The target was the phosphate starvation-inducible protein PsiF from Steroidobacter, or possibly one domain of it. The binder was a helical minibinder of 94 residues.

Target sequence: MQPLCRSTALAVLVLLGAVPGYAAEEQAMQQKMADCSAQAQAQNLIGDVHESFMKMCMDPKYKSASQQEMLKKCHISASAQDFKGDALHQFMNTCMKQ

Starting binder sequence: MSKKEIKKEIKRRLKETIKEAEEALEEYKKQEVDDIDILEEFIEELKEVEEKGEFKLKKLLKIIQKANDDLVHFPVSDAFLQILQLKQLKNKLN

The site spanned several target helices and their connecting loops. In the starting complex, binder helix 4 lay across a hydrophobic patch formed by target V49, F53 and M56, while binder helix 1 met target H75 and S79. All structures and binding outcomes described here were computed, and none was measured in an assay. Substitutions always refer to the binder, and each was made in the best design so far, called the working design.

## Round 1: F74E

The F74E variant was compared with the starting design, and its predicted binding was far worse. Binder F74, in helix 4, had made no steady target contact, yet with glutamate there the complex could not be modelled reliably. The contacts did not explain the loss, and the starting design was retained.

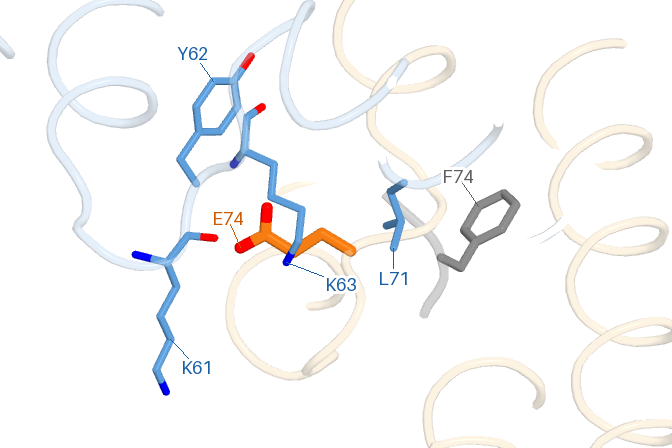
Overlay of F74E near target K61, Y62, K63 and L71, with the old side chain gray, the new one orange and target residues blue. These views use one predicted model apiece and draw its polar contacts as dashes; the text goes by what most predictions agree on, which may be fewer bonds.

## Round 2: E32L and L84D

The E32L/L84D variant was predicted to associate far less readily than the working design and was discarded. Binder E32, in a loop, had rested against target K84, and binder L84, in helix 4, against target V49 and F53. No reliable placement emerged for the variant. Burying a carboxylate against hydrophobic residues would be costly, although E32L may also have contributed.

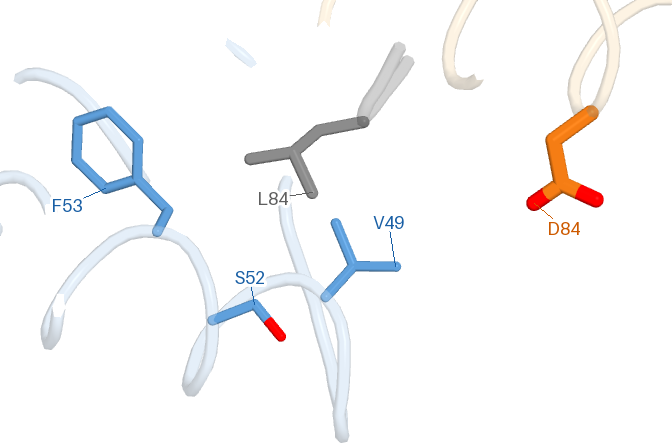
Overlay of L84D with target V49, S52 and F53.

## Round 3: E32Q and I64V

For E32Q with I64V, the computed result was a large loss in binding, and neither was kept. Glutamine removed the charge beside target K84, while valine shortened a helix 3 side chain that had only grazed target M56. The binding arrangement became uncertain, which these modest contacts did not readily explain.

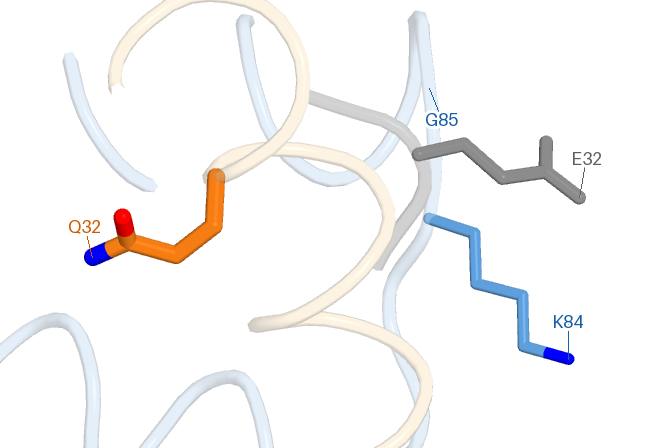
Overlay of E32Q with target K84 and G85.

## Round 4: K58G and S77A

The K58G/S77A variant was judged far better in predicted binding and became the working design. Binder position 58, in helix 3, had no steady target contact before or after. In helix 4, A77 kept the packing of S77 against target Y62 but gave up its hydrogen bonding to target Q68. Binder P75 also lost contact with target Q68, as did binder Q88 with target V49. Alanine favors helices and may have suited the aromatic neighbor better, but its effect was not separated from that of K58G.

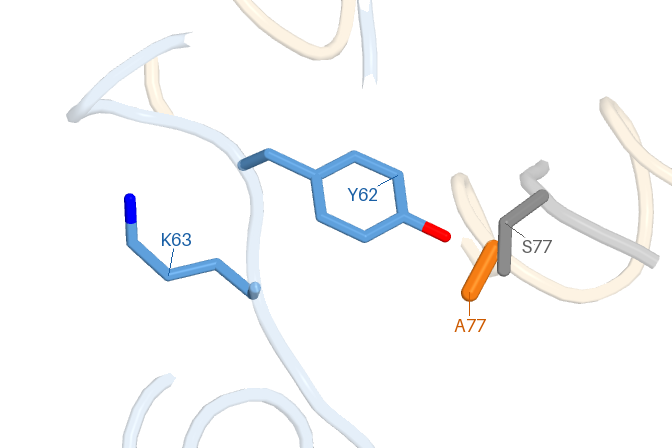
Overlay of S77A with target Y62 and K63.

## Round 5: Q85Y and Q88F

The Q85Y/Q88F variant was expected to bind far less readily and was set aside. In helix 4, binder Q85 had hydrogen-bonded to target Q43, and binder Q88 to the backbone of target N44 and I46. With aromatic rings in their place, no dependable complex was obtained. Exposed backbone groups need polar partners, so the loss of these amides was a plausible cause.

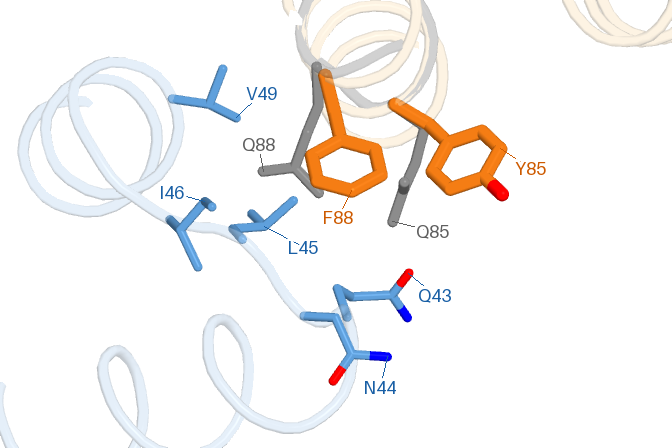
Overlay of Q85Y and Q88F with target Q43, N44, L45, I46 and V49.

## Round 6: F74E

F74E, now made alongside G58 and A77, gave a gain in predicted binding and was carried forward. Binder F74 had only brushed target Q68, whereas E74 packed against target L71, and the binder shifted on the site. Binder Q31 gained a hydrogen bond to target S79, and binder L57 reached target S52. A like-charge approach between binder D69 and target D59 disappeared, although another arose between binder D34 and target D86. Packing of binder N68 on target M56 and binder H73 on target H75 was lost. The contrast with round 1 showed that this substitution's effect depended on the surrounding sequence.

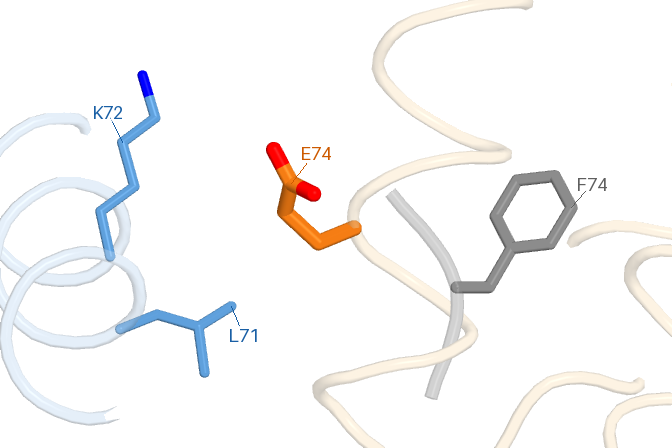
Overlay of F74E with target L71 and K72.

## Round 7: L84I and Q85M

Modelled binding of the L84I/Q85M variant was far worse, so the working design stood. Binder L84 had packed on target V49 and F53, and binder Q85 had hydrogen-bonded to target Q43. The variant had no well-defined placement. Isoleucine kept the hydrophobic character but changed the shape, while methionine removed the amide, and either could have mattered.

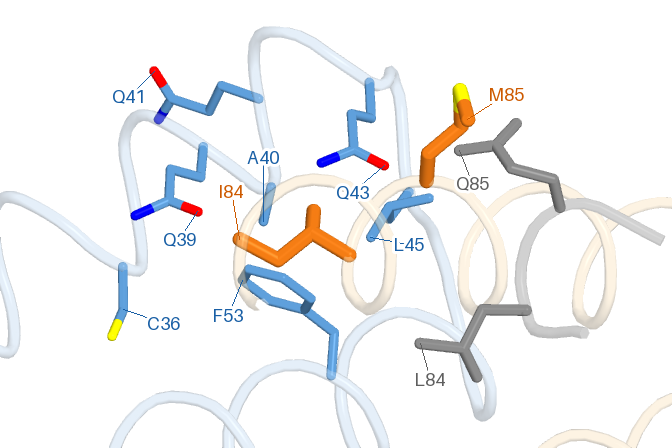
Overlay of L84I and Q85M with target residues including Q43, L45 and F53.

## Round 8: D34S and E74R

The D34S/E74R variant was predicted to associate far less readily and was dropped. Serine removed the binder loop charge near target D86, which should have eased repulsion, yet no reliable complex formed in the model. Arginine replaced the glutamate against target L71 and may have fitted poorly near target K72, but the two effects were not separated.

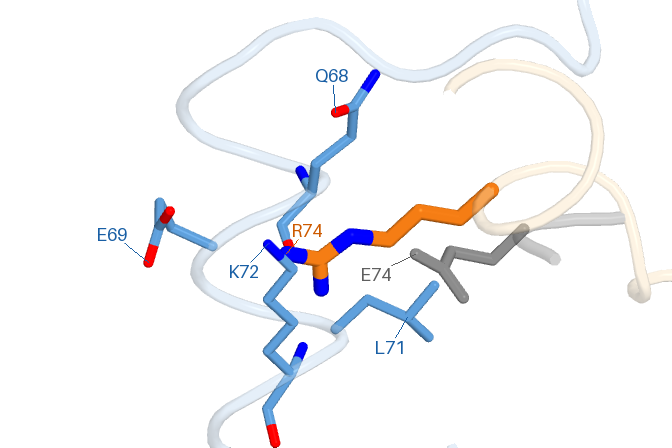
Overlay of E74R with target Q68, E69, L71 and K72.

## Round 9: Q31E and L57I

Q31E with L57I produced a large loss in computed binding and was not retained. Binder Q31, in helix 1, had hydrogen-bonded to target H75 and S79, with its backbone bonded to that of target G85. Binder L57, in helix 3, had packed on target V49 and S52. The variant could not be placed with confidence. Glutamate lacks the amide's hydrogen-bond donor and isoleucine branches closer to the backbone, so either contact may have suffered.

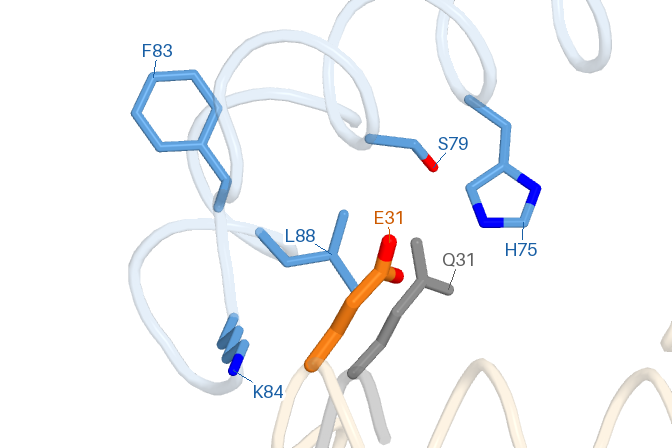
Overlay of Q31E with target H75, S79, F83, K84 and L88.

## Round 10: N68D and P75V

The N68D/P75V variant was judged better in predicted binding and became the working design. Binder N68, in the loop before helix 4, had scarcely reached target K61, whereas D68 formed a salt bridge with it. Binder position 75 had no steady target contact in either form, although replacing proline may have steadied the helix. Binder L71 traded packing on target L88 for target L71, and binder E74 gained target Q68. Binder E32 lost its packing on target K84, and binder D34 no longer lay close to target D86. The salt bridge was a likely contributor, though it was not tested alone.

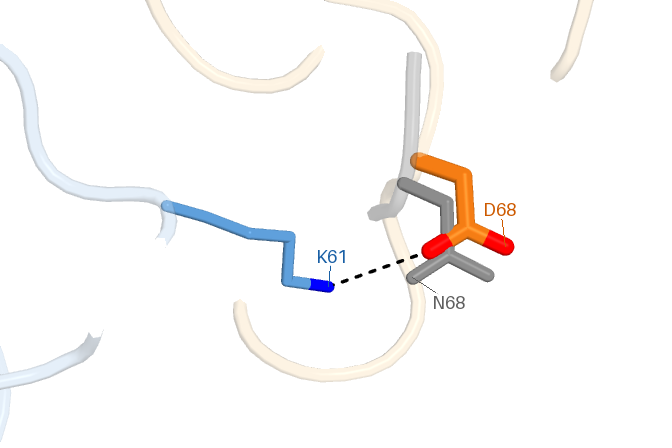
Close-up of N68D with target K61.

## Round 11: E74K

The E74K variant was predicted to associate about as readily as the working design and was not adopted. Binder K74 kept the packing on target L71 and hydrogen-bonded to target Q68, while binder D70 gained contact with target L71. Tolerance of the charge reversal suggested that a negative charge was not essential here.

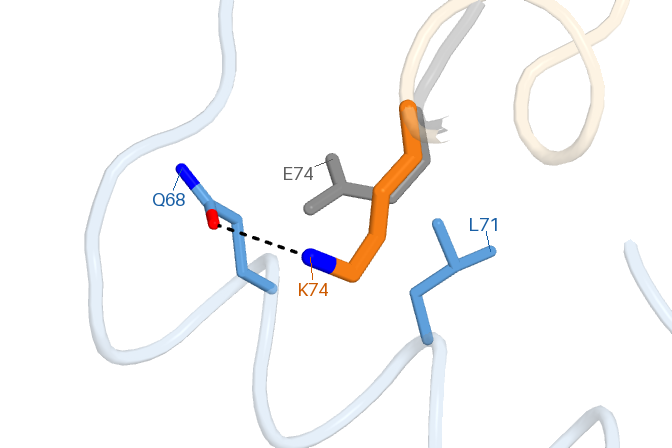
Close-up of E74K with target Q68 and L71.

## Round 12: E32L and A77S

For E32L with A77S, the result was a large loss in predicted binding, and both were discarded. Binder E32 had only skimmed target K84 and G85, whereas binder A77 had packed on target M56 and Y62. The variant's position was uncertain. A hydroxyl may have suited that nonpolar niche poorly, consistent with round 4, but E32L had also been present in the loss of round 2.

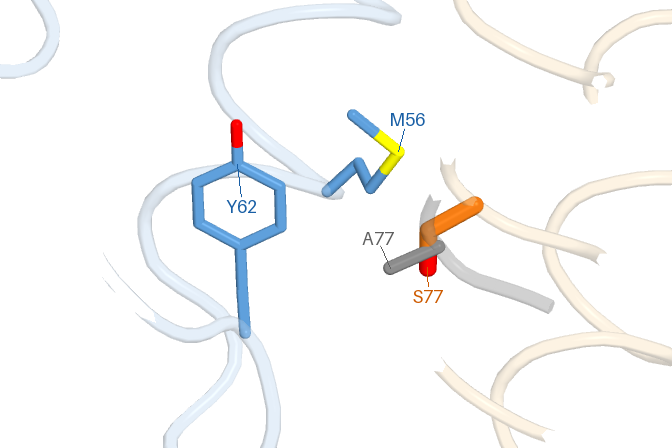
Close-up of A77S with target M56 and Y62.

## Round 13: E27R

Predicted binding of the E27R variant was judged equivalent, leaving the working design unchanged. Binder E27, in helix 1, made only slight contact with target H75 and S79, and arginine made no steady contact. The position appeared peripheral by this stage.

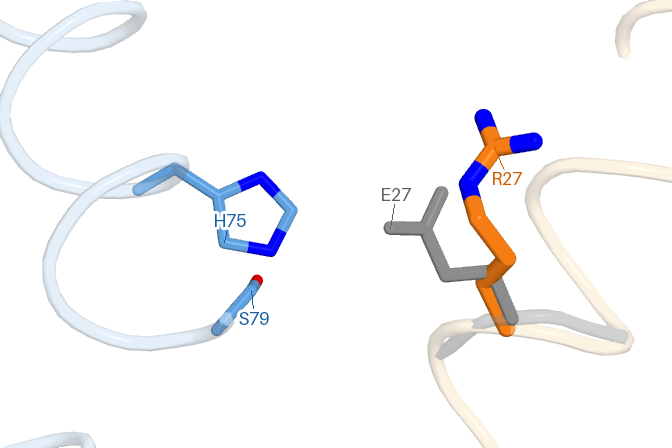
Close-up of E27R with target H75 and S79.

## Round 14: L71V and E74K

The L71V/E74K variant was expected to bind about as readily and was not kept. In helix 4, binder L71 had packed on target L71, H75 and M92, but the shorter valine reached only H75. Binder K74 preserved the packing on target Q68 and L71. Binder D70 gained contact with target L71, and binder Q31 lost its packing on target H75. Since E74K alone had been neutral, the leucine's extra reach seemed dispensable.

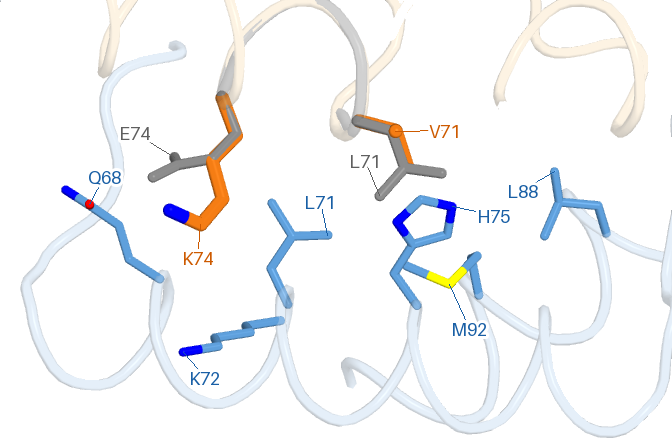
Close-up of L71V and E74K with target Q68, L71, K72, H75, L88 and M92.

## Round 15: L61Q and L84N

L61Q with L84N gave a large loss in modelled binding and was rejected. Binder L61, in helix 3, had packed on target S52, K55 and M56, and binder L84 on target V49 and F53. The variant took up a different position, with binder Q61 against target M29 and P60, and binder N84 hydrogen-bonded to target Q30 and touching target M58. Making both leucines polar probably removed the packing that held the binder on the hydrophobic patch.

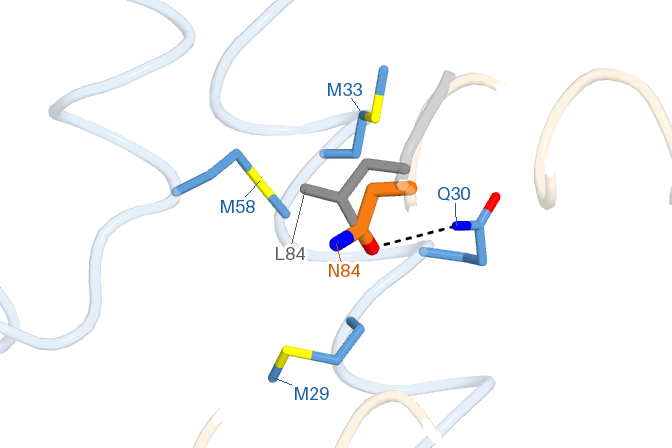
Overlay of L84N with target M29, Q30, M33 and M58.

## Round 16: Y28R

The Y28R variant was judged about equal in predicted binding and was not carried forward. Binder Y28, in helix 1, had packed on target H75, which arginine only grazed. Binder E32 and L71 regained target K84 and L88, respectively, while binder E74 lost target Q68. The ring contact appeared dispensable, or was offset by these adjustments.

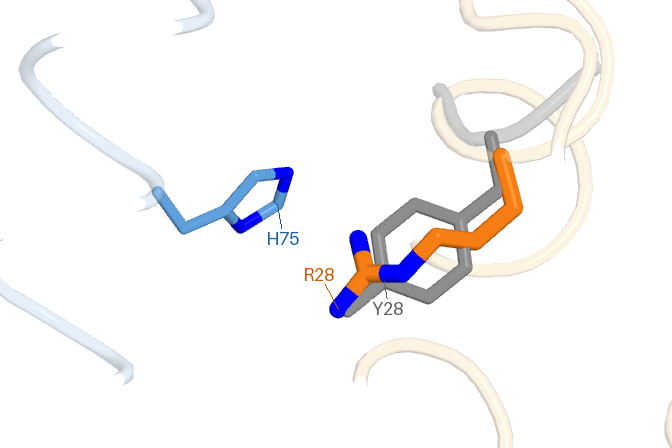
Close-up of Y28R with target H75.

## Round 17: E32N and E74Y

The E32N/E74Y variant was predicted to associate about as readily, and the working design remained. Binder N32 kept only a faint contact with target G85. Binder Y74 retained the packing on target Q68 and L71 and extended it to target K72, but the wider contact brought no evident benefit.

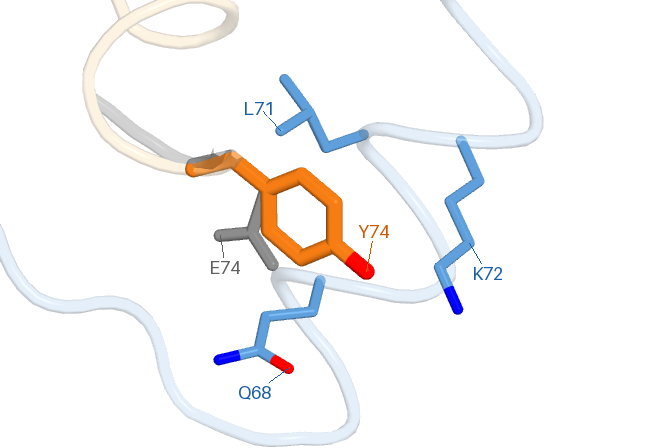
Close-up of E74Y with target Q68, L71 and K72.

## Round 18: E27Q and Q65K

For E27Q with Q65K, the computed binding was on a par with the working design, and neither was adopted. Binder Q27, like the glutamate, lightly touched target H75 and S79. In helix 3, binder K65 kept the backbone hydrogen bond to target K61, an interaction that needs no particular side chain.

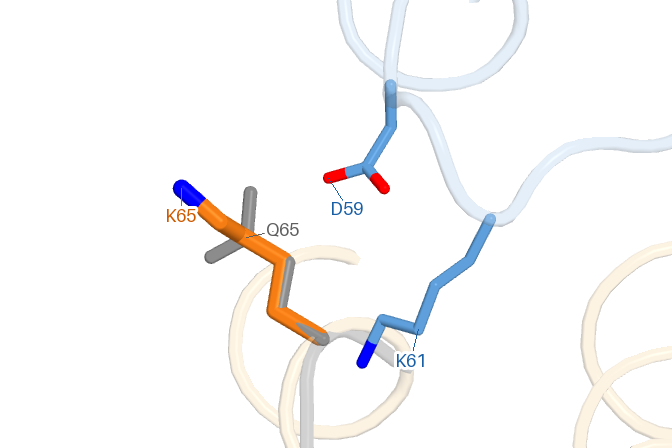
Close-up of Q65K with target D59 and K61.

## Final design

The best design was that of round 10, carrying K58G, N68D, F74E, P75V and S77A. It was predicted to bind far better than the starting design, with a confidently modelled interface.

Final binder sequence: MSKKEIKKEIKRRLKETIKEAEEALEEYKKQEVDDIDILEEFIEELKEVEEKGEFKLGKLLKIIQKADDDLVHEVVADAFLQILQLKQLKNKLN

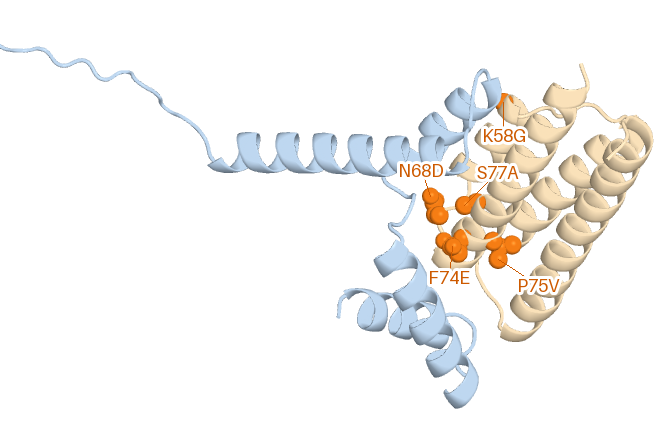
The final complex, with the target pale blue, the binder pale orange and side chains that differ from the start as orange spheres.

## What the predictions favored

The predictions favored a nonpolar core, with binder L61, F80, L81 and L84 covering target V49, S52, F53 and M56, and a small A77 against target M56 and Y62. Polar groups flanked this core. Binder Q31 bonded to target H75 and S79, and binder Q88 to the backbone of target N44 and I46. The acidic binder residues D68 and D70 paired with target K61 and K63.

Binder positions 27, 28, 65 and 71 accepted the alternatives tried. In the final background, position 74 accepted glutamate, lysine or tyrosine against target Q68 and L71, although its behavior had depended on context. None of these swaps improved predicted binding further.

The predictions disfavored variants with polar residues at binder positions 61, 77 or 84, isoleucine at 57 or 84, leucine at 32, or replacement of the glutamines at 31, 85 or 88. These changes were all made in pairs, so their individual costs remained uncertain. Overall, the models favored preserving the hydrophobic core and its flanking amides while offering acidic partners to the target's lysine-bearing loop.